Editing a minibinder against a Pseudomonadota UPF0260 protein

The starting design is a 63-residue minibinder that rests two helices and a short strand against its target, the UPF0260 protein HWE27_07515 from Pseudomonadota. All structures and binding effects here come from computation, with no experimental measurement behind them.

Target sequence: MPKQPFWKTTPLEAMTDEQWESLCDGCGKCCVYKIEDEDGELYQTDVCCQYFNADTCQCSDYENRLTLVPDCIQVTPKGAKEYEWLPNTCAYKLLAHGRDLPSWHPLVSGDPQSVHNENRSARNKVISEKRAGDLEDHVIAILIPDDPDSDPLSDFEADINPDNPSNQASKNSKK

Starting binder: MVEYLARQIRAIKRELREVQQDPSMSAETKFLYAERLIYLMRARRAAMEAEGVEDPWPRRRRQ

Here is the predicted structure of the unmutated complex.
């Protein structure tokens, strides 16, 4: 019998640990900070966790991340549905909301690099929290939750921002 | 001034959402709207300090 892909037939709560871990597309966007204001509105920043490697999109100490980083989470089936700040393209969030995986997902494409080659990762788009200063100065977008076409970090062009049109002039010119 | 800037922030947030959802808008345009939002947020924070208004919600970071 031909088998459908496990993510189409297996409830999230019933997945094996191996199946669950394989859903991560390696985009790295969950290691990039968001800000939540008093009204619950979410803002995307271009600032990443100090343990995030922006070239590889991998955590440098994945085993200890939950101890080292108070804001870090392990995504559960419940969290995949409830956490609005998860990237809209996150496989866990997509599946929790009854959506399919995109064509560039490694499980679909067969290529673990397709997330990067299709410009759907945080690779080379972010500044470490150790250098960024206040997160509020690094807002690049408002997060529009549960809209798979809204992917502001992936769409962000970091070379526009590193020396934004007024960055050095505005900070220096007024003294 | 705090109330005025809060209204301006609400207006720019509405505009930024529209720009973010418009496929004809360039990355540069989206970034310019985000910069306007940052400017207003910074100005509101400064006005709150000057007027002695306490920020009721320190911005909560998420990962």

The binder's first helix lies over the target's Glu41, Tyr43 and Ile142. Its second follows the target from Glu136 to Ile140 and reaches Phe156 and Ile160. Its arginine-rich tail forms backbone hydrogen bonds with the target's Lys34 and Glu36. Each variant edits the parent sequence, meaning the best binder so far.

The first variant changes phenylalanine 31 to tyrosine and arginine 44 to asparagine, both in the second helix. Phe31 sits against the target's Phe156, Ile160 and Asn161, while Arg44 grazes its Glu38. Predicted binding is essentially unchanged, so the parent stays. The pose shifts, with Tyr31 still on Phe156 and Ile160 and Asn44 making no lasting contact. Keeping an aromatic ring may preserve enough of the packing.

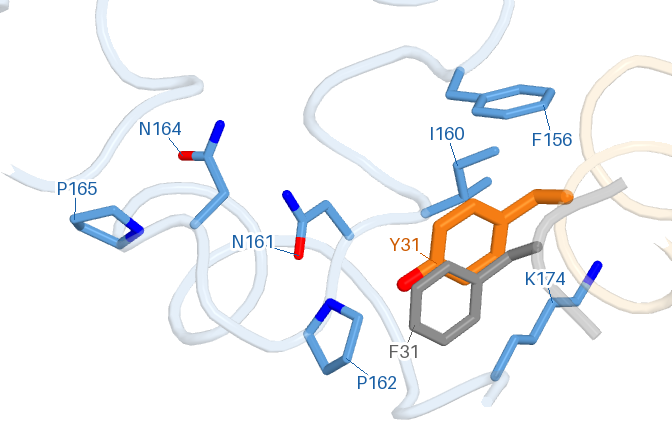
Phenylalanine 31 to tyrosine near target Phe156, Ile160 and Asn161, with the old side chain gray, the new one orange and target residues blue. Each close-up shows one of several predicted models, with close polar atoms joined by dashes; the text counts only contacts that most of the models share.

Next come arginine 17 to valine, isoleucine 38 to tyrosine and arginine 59 to alanine. Arg17 forms a salt bridge with target Glu41, Ile38 rests on target Asp137 and Val139, and Arg59 only brushes the target. The modelled interaction gets much weaker, and the edits are dropped. Val17 touches target Ile142 but cannot pair with an acid, and Tyr38 and Ala59 make only glancing contact. The lost charge pair and an ill-fitting ring are both plausible causes.

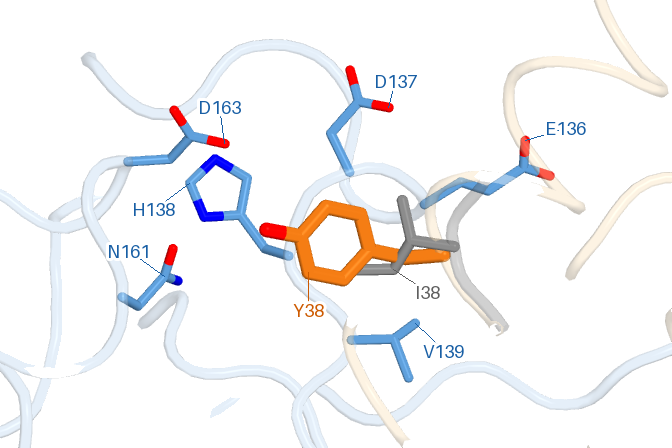
Isoleucine 38 to tyrosine beside target Glu136, Asp137 and Val139.

Another variant changes arginine 17 to lysine and arginine 42 to lysine, at residues that pair with the target's Glu41 and Asp137, respectively. It outperforms in silico and becomes the parent. Both salt bridges survive, and Lys17 also leans on target Ile142. Lysine may suit this spot by offering a flexible carbon chain along with its charge, though neither edit is tested alone.

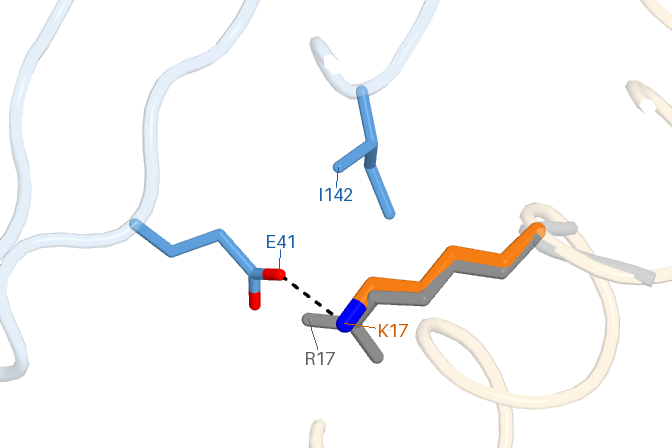
Arginine 17 to lysine with target Glu41 and Ile142.

In the second helix, alanine 34 to serine is paired with methionine 41 to isoleucine. Ala34 sits on target Ile140, and Met41 now just skims target Glu136 and Val139. This is a poorer predicted binder and is set aside. Ser34 stays on Ile140 and Ile41 reaches target Tyr43, but the binder's Leu37 loses its packing. A hydroxyl against a greasy surface, or branching within the helix, could be responsible.

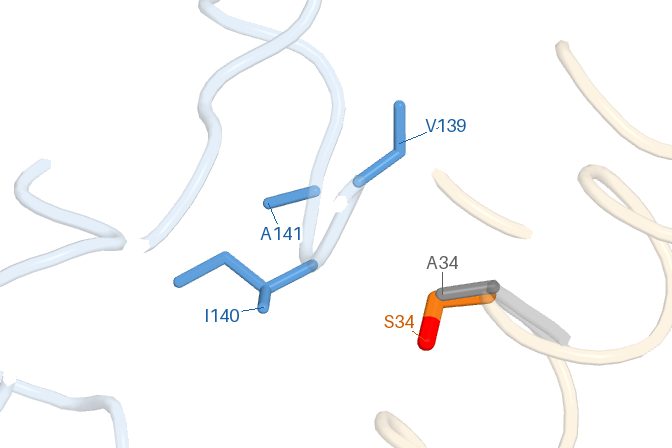
Alanine 34 to serine near target Val139, Ile140 and Ala141.

The following edits are arginine 44 to tyrosine, arginine 61 to leucine and glutamine 63 to phenylalanine. Arg44 pairs with target Glu38, Arg61 with target Asp71 and Glu129, and Gln63 nestles by target Tyr33, Cys72 and Trp85. The predicted effect is neutral, and the parent is retained. In a shifted pose, Tyr44 has no steady partner, while Leu61 and Phe63 both meet the target's Lys34. New backbone bonds and Phe63's packing on Trp85 may offset the lost salt bridges.

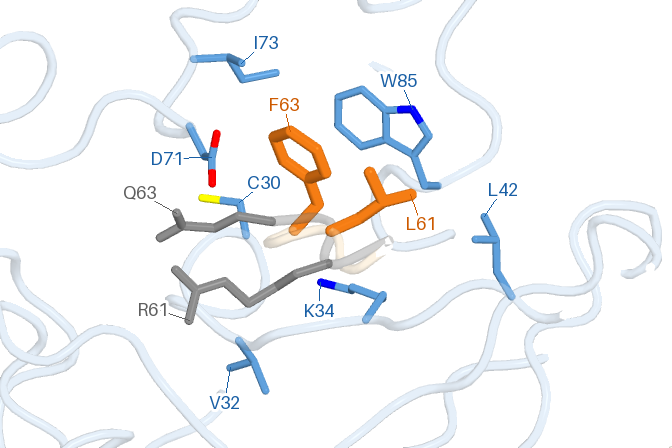
Glutamine 63 to phenylalanine and arginine 61 to leucine near target Cys30, Lys34, Ile73 and Trp85.

Then come lysine 17 to arginine, phenylalanine 31 to arginine and alanine 34 to arginine. The old residues touch the target at Glu41 and Ile142, at Ile160 and Asn161, and at Ile140, respectively. Predicted binding is weaker, so none is kept. Arg17 holds the same partners, Arg31 hardly reaches Ile160, and Arg34 lies across target Val139 and Ile140. A long, charged side chain may fit that nonpolar patch poorly.

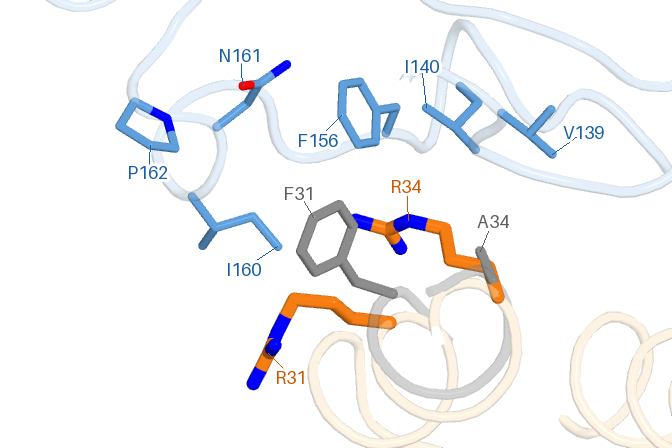
Alanine 34 to arginine and phenylalanine 31 to arginine near target Val139, Ile140 and Ile160.

Leucine 16 to arginine arrives with glutamate 28 to lysine. Leu16 packs against target Ile142, while Glu28 touches target Ile160 and lies close to the like-charged Glu157. The variant underperforms badly in silico and is discarded. No reliable pose emerges, so there are no contacts to interpret. Putting a charge against Ile142 is a reasonable suspect, but only a guess.

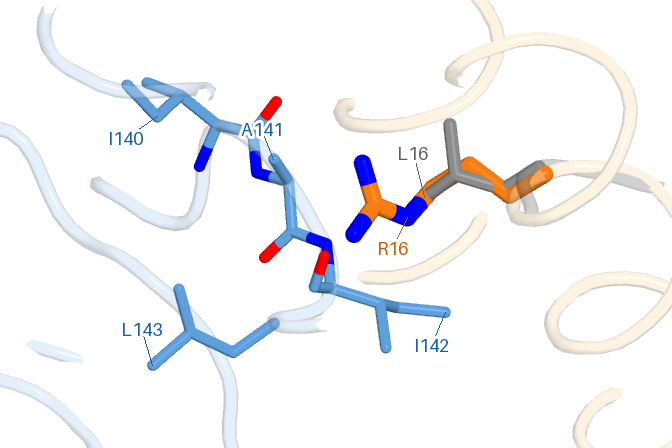
Leucine 16 to arginine near target Ile140 and Ile142, with the variant overlaid on the parent's pose.

The next variant combines leucine 16 to isoleucine with phenylalanine 31 to tyrosine, where the old residues contact target Ile142 and target Ile160 and Asn161, respectively. The modelled interaction gets weaker, and the parent stands. Ile16 still meets Ile142, and Tyr31 touches target Ile140, Phe156 and Ile160, but the binder's Lys13 loses its bonds to target Glu41 and Tyr43. Since Tyr31 appeared in a neutral variant earlier, leucine's shape may matter at 16.

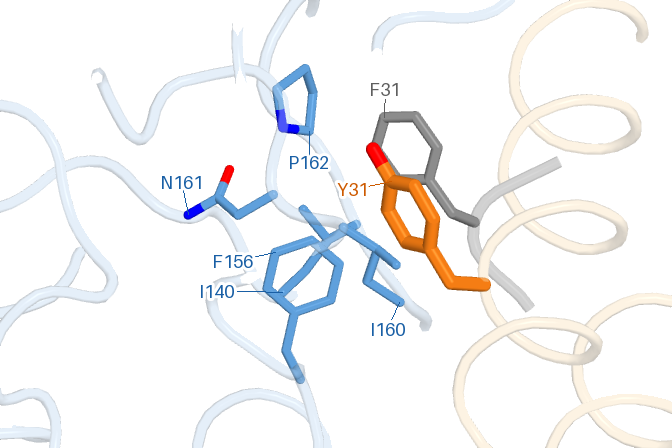
Phenylalanine 31 to tyrosine among target Ile140, Phe156 and Ile160.

Glutamate 28 to tryptophan is tried with isoleucine 38 to valine. Glu28 lies by target Glu157 and Ile160, and Ile38 on target Asp137 and Val139. Predicted binding holds level, and the edits are not adopted. Trp28 touches target Ile160 and Lys174, while Val38 keeps isoleucine's partners, suggesting that a smaller side chain suffices there.

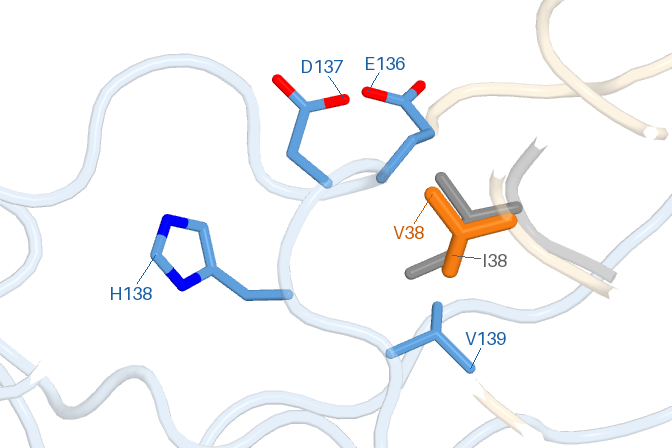
Isoleucine 38 to valine beside target Asp137 and Val139.

Methionine 41 to alanine comes with glutamine 63 to asparagine. Met41 is only loosely engaged, whereas Gln63 touches target Cys31, Tyr33 and Asp71 and hydrogen-bonds to Cys72 and Trp85. The predicted effect is negative, so the parent carries on. Ala41 has no regular contact, and Asn63 keeps only Tyr33 and Trp85, probably because it is too short to reach as far.

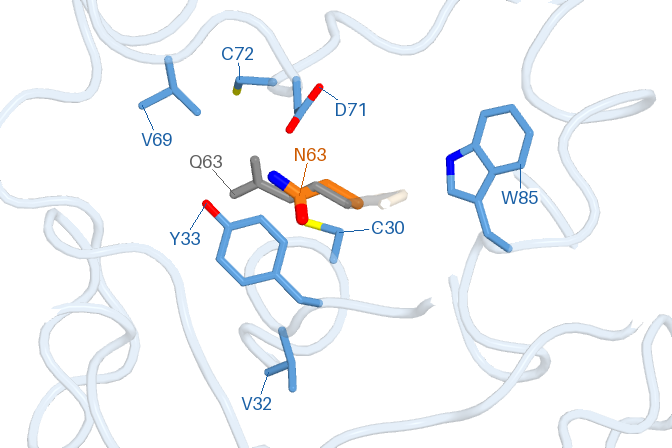
Glutamine 63 to asparagine near target Tyr33, Asp71, Cys72 and Trp85.

Another set is phenylalanine 31 to arginine, isoleucine 38 to valine and arginine 62 to tyrosine. Phe31 contacts target Ile160 and Asn161, and Ile38 target Asp137 and Val139. Arg62, in the strand, pairs with target Glu36 and touches Lys34 and Trp85. The result is a better predicted binder and the new parent. Arg31 rests on target Phe156, Val38 keeps its contacts, and the binder's Lys30 gains a salt bridge to target Asp155. Tyr62 retains the backbone bond to Lys34, hydrogen-bonds to Glu36 and packs against target Leu42 and Trp85. Its polar-tipped ring looks well suited to this mixed surface, although the gain belongs to the whole set.

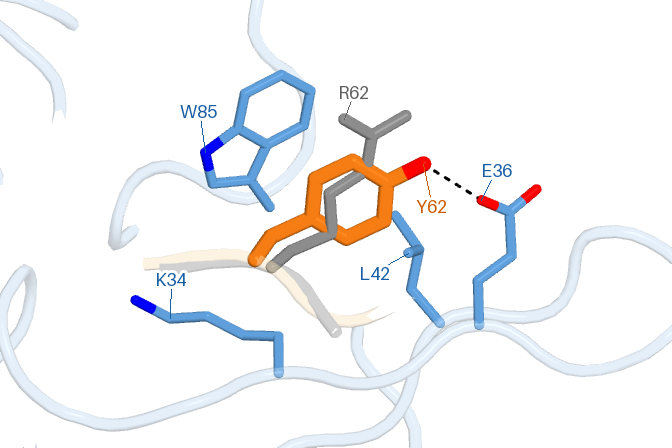
Arginine 62 to tyrosine among target Lys34, Glu36, Leu42 and Trp85.

Methionine 41 to histidine is combined with aspartate 55 to serine. Met41 grazes target Glu136, and Asp55, in the loop before the strand, has no steady contact. Predicted binding is stronger, and both edits go forward. His41 packs on target Tyr43 and hydrogen-bonds to it, a bond that isoleucine and alanine side chains cannot offer. Ser55 stays clear of the target, though shedding a negative charge near an acidic surface may also help.

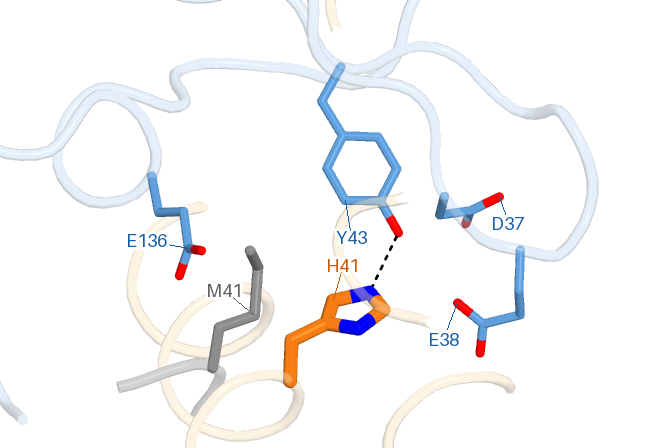
Methionine 41 to histidine near target Tyr43 and Glu136.

Next are valine 38 to alanine and arginine 59 to asparagine. Val38 touches target Val139, and Arg59 holds target Glu36 through both its backbone and a salt bridge. The variant performs about equally in silico, leaving the parent in place. Ala38 still reaches Val139, and Asn59 keeps the backbone bond while hydrogen-bonding to Glu36, so the charge at 59 seems replaceable.

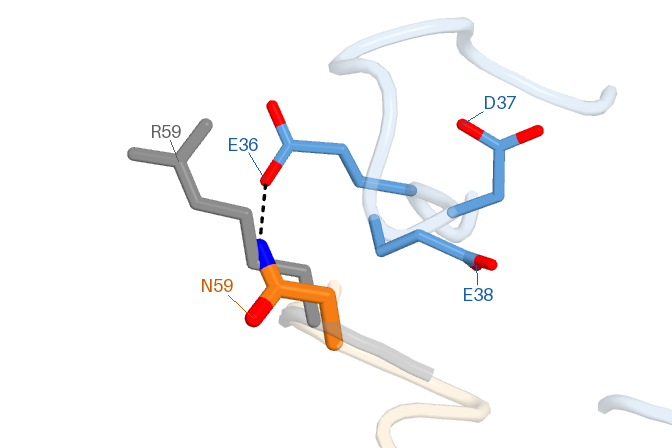
Arginine 59 to asparagine by target Glu36 and Asp37.

A further variant changes arginine 31 to lysine, tyrosine 62 to aspartate and glutamine 63 to glutamate. Arg31 lies on target Phe156, while Tyr62 and Gln63 hold the tail near target Lys34, Glu36, Asp71 and Trp85. The modelled interaction gets weaker, and the edits are left behind. None of the new residues makes lasting contact, and the binder's Arg60 loses its backbone bond to Glu36. The target's acids likely repel the added carboxylates.

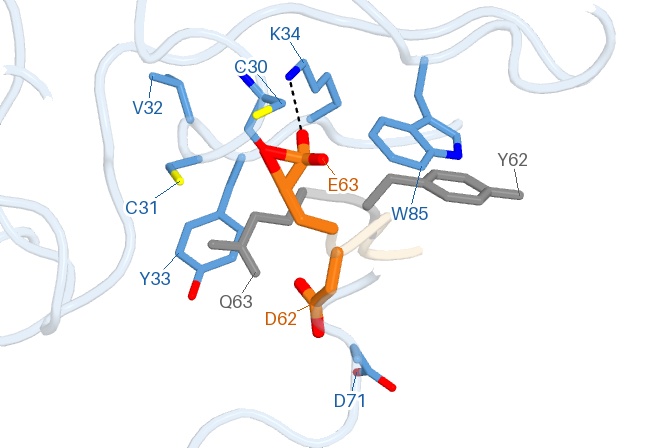
Glutamine 63 to glutamate and tyrosine 62 to aspartate near target Lys34, Asp71 and Trp85.

Also in the tail are tryptophan 57 to leucine, arginine 60 to tyrosine and tyrosine 62 to isoleucine. Trp57 spans target Ile35, Asp37, Tyr43 and Glu136, while Arg60 and Tyr62 bond to the target backbone at Glu36 and Lys34. This variant underperforms in silico and is not kept. Leu57 disengages, Tyr60 moves to target Ile35 and Leu135, and Ile62 to the area around target Tyr33. The binder's Arg61 takes over the Lys34 bond, suggesting that the strand has slipped into a less favorable register.

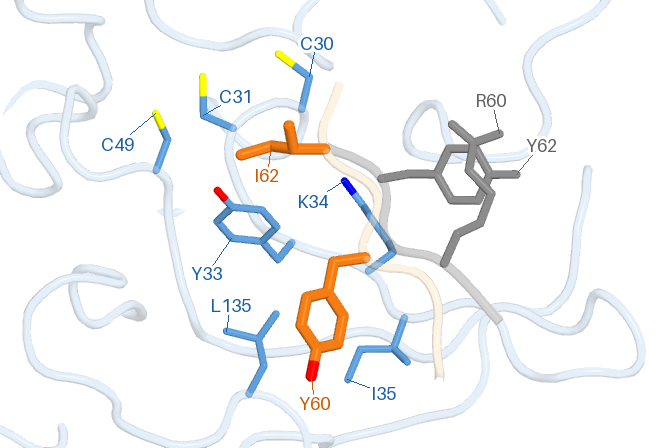
Tyrosine 62 to isoleucine and arginine 60 to tyrosine near target Tyr33, Ile35 and Leu135.

Glutamate 35 to tryptophan accompanies lysine 42 to glycine. Glu35 has no stable partner, while Lys42 touches target Glu136 and pairs with Asp137. Predicted binding barely moves, and the parent remains. Neither new residue engages the target, so that salt bridge appears dispensable, perhaps because the binder's Arg45 and Pro58 pick up packing on Glu136.

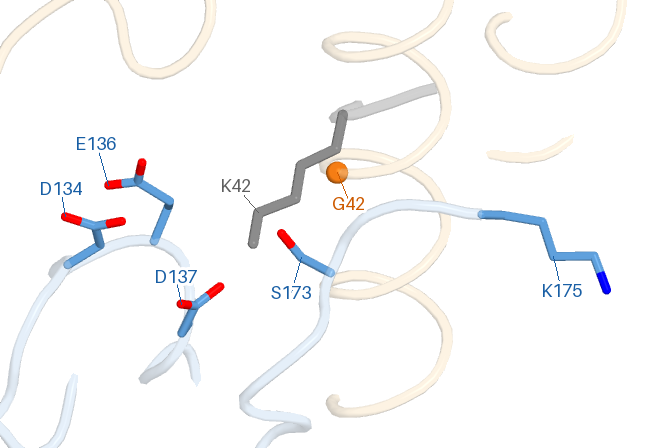
Lysine 42 to glycine near target Glu136 and Asp137.

The best design is therefore the parent that gained His41 and Ser55, which also carries Lys17, Arg31, Val38, Lys42 and Tyr62. Its predicted binding is much stronger than the starting design's, and its interface is modelled with confidence.

Final binder: MVEYLARQIRAIKRELKEVQQDPSMSAETKRLYAERLVYLHKARRAAMEAEGVESPWPRRRYQ

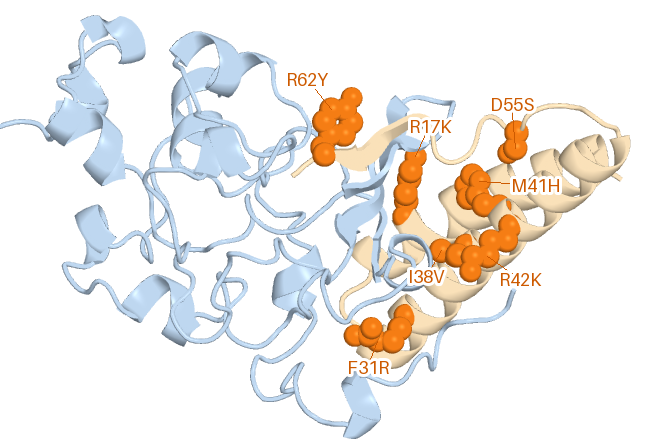
The final complex, with the target pale blue, the binder pale orange and side chains that differ from the start shown as orange spheres.

The predictions favor a binder that covers this target's nonpolar strand residues and meets the surrounding acids with positive charge. On the helices, that means leucine at 16 against target Ile142, alanine at 34 against Ile140 and a modest aliphatic residue at 38 against Val139. Lysines at 13 and 17 serve the acidic patch around target Glu41, and histidine at 41 suits target Tyr43. In the tail, the favored arrangement is tryptophan at 57, backbone pairing with target Lys34 and Glu36, tyrosine at 62 and glutamine or possibly phenylalanine at 63. Positions 42, 44 and 59 look more forgiving. Because the edits came in groups, the cautions are inferences too, but the predictions disfavor arginine at 16 or 34, a large ring at 38, acids at the tail's end and changes that displace the strand.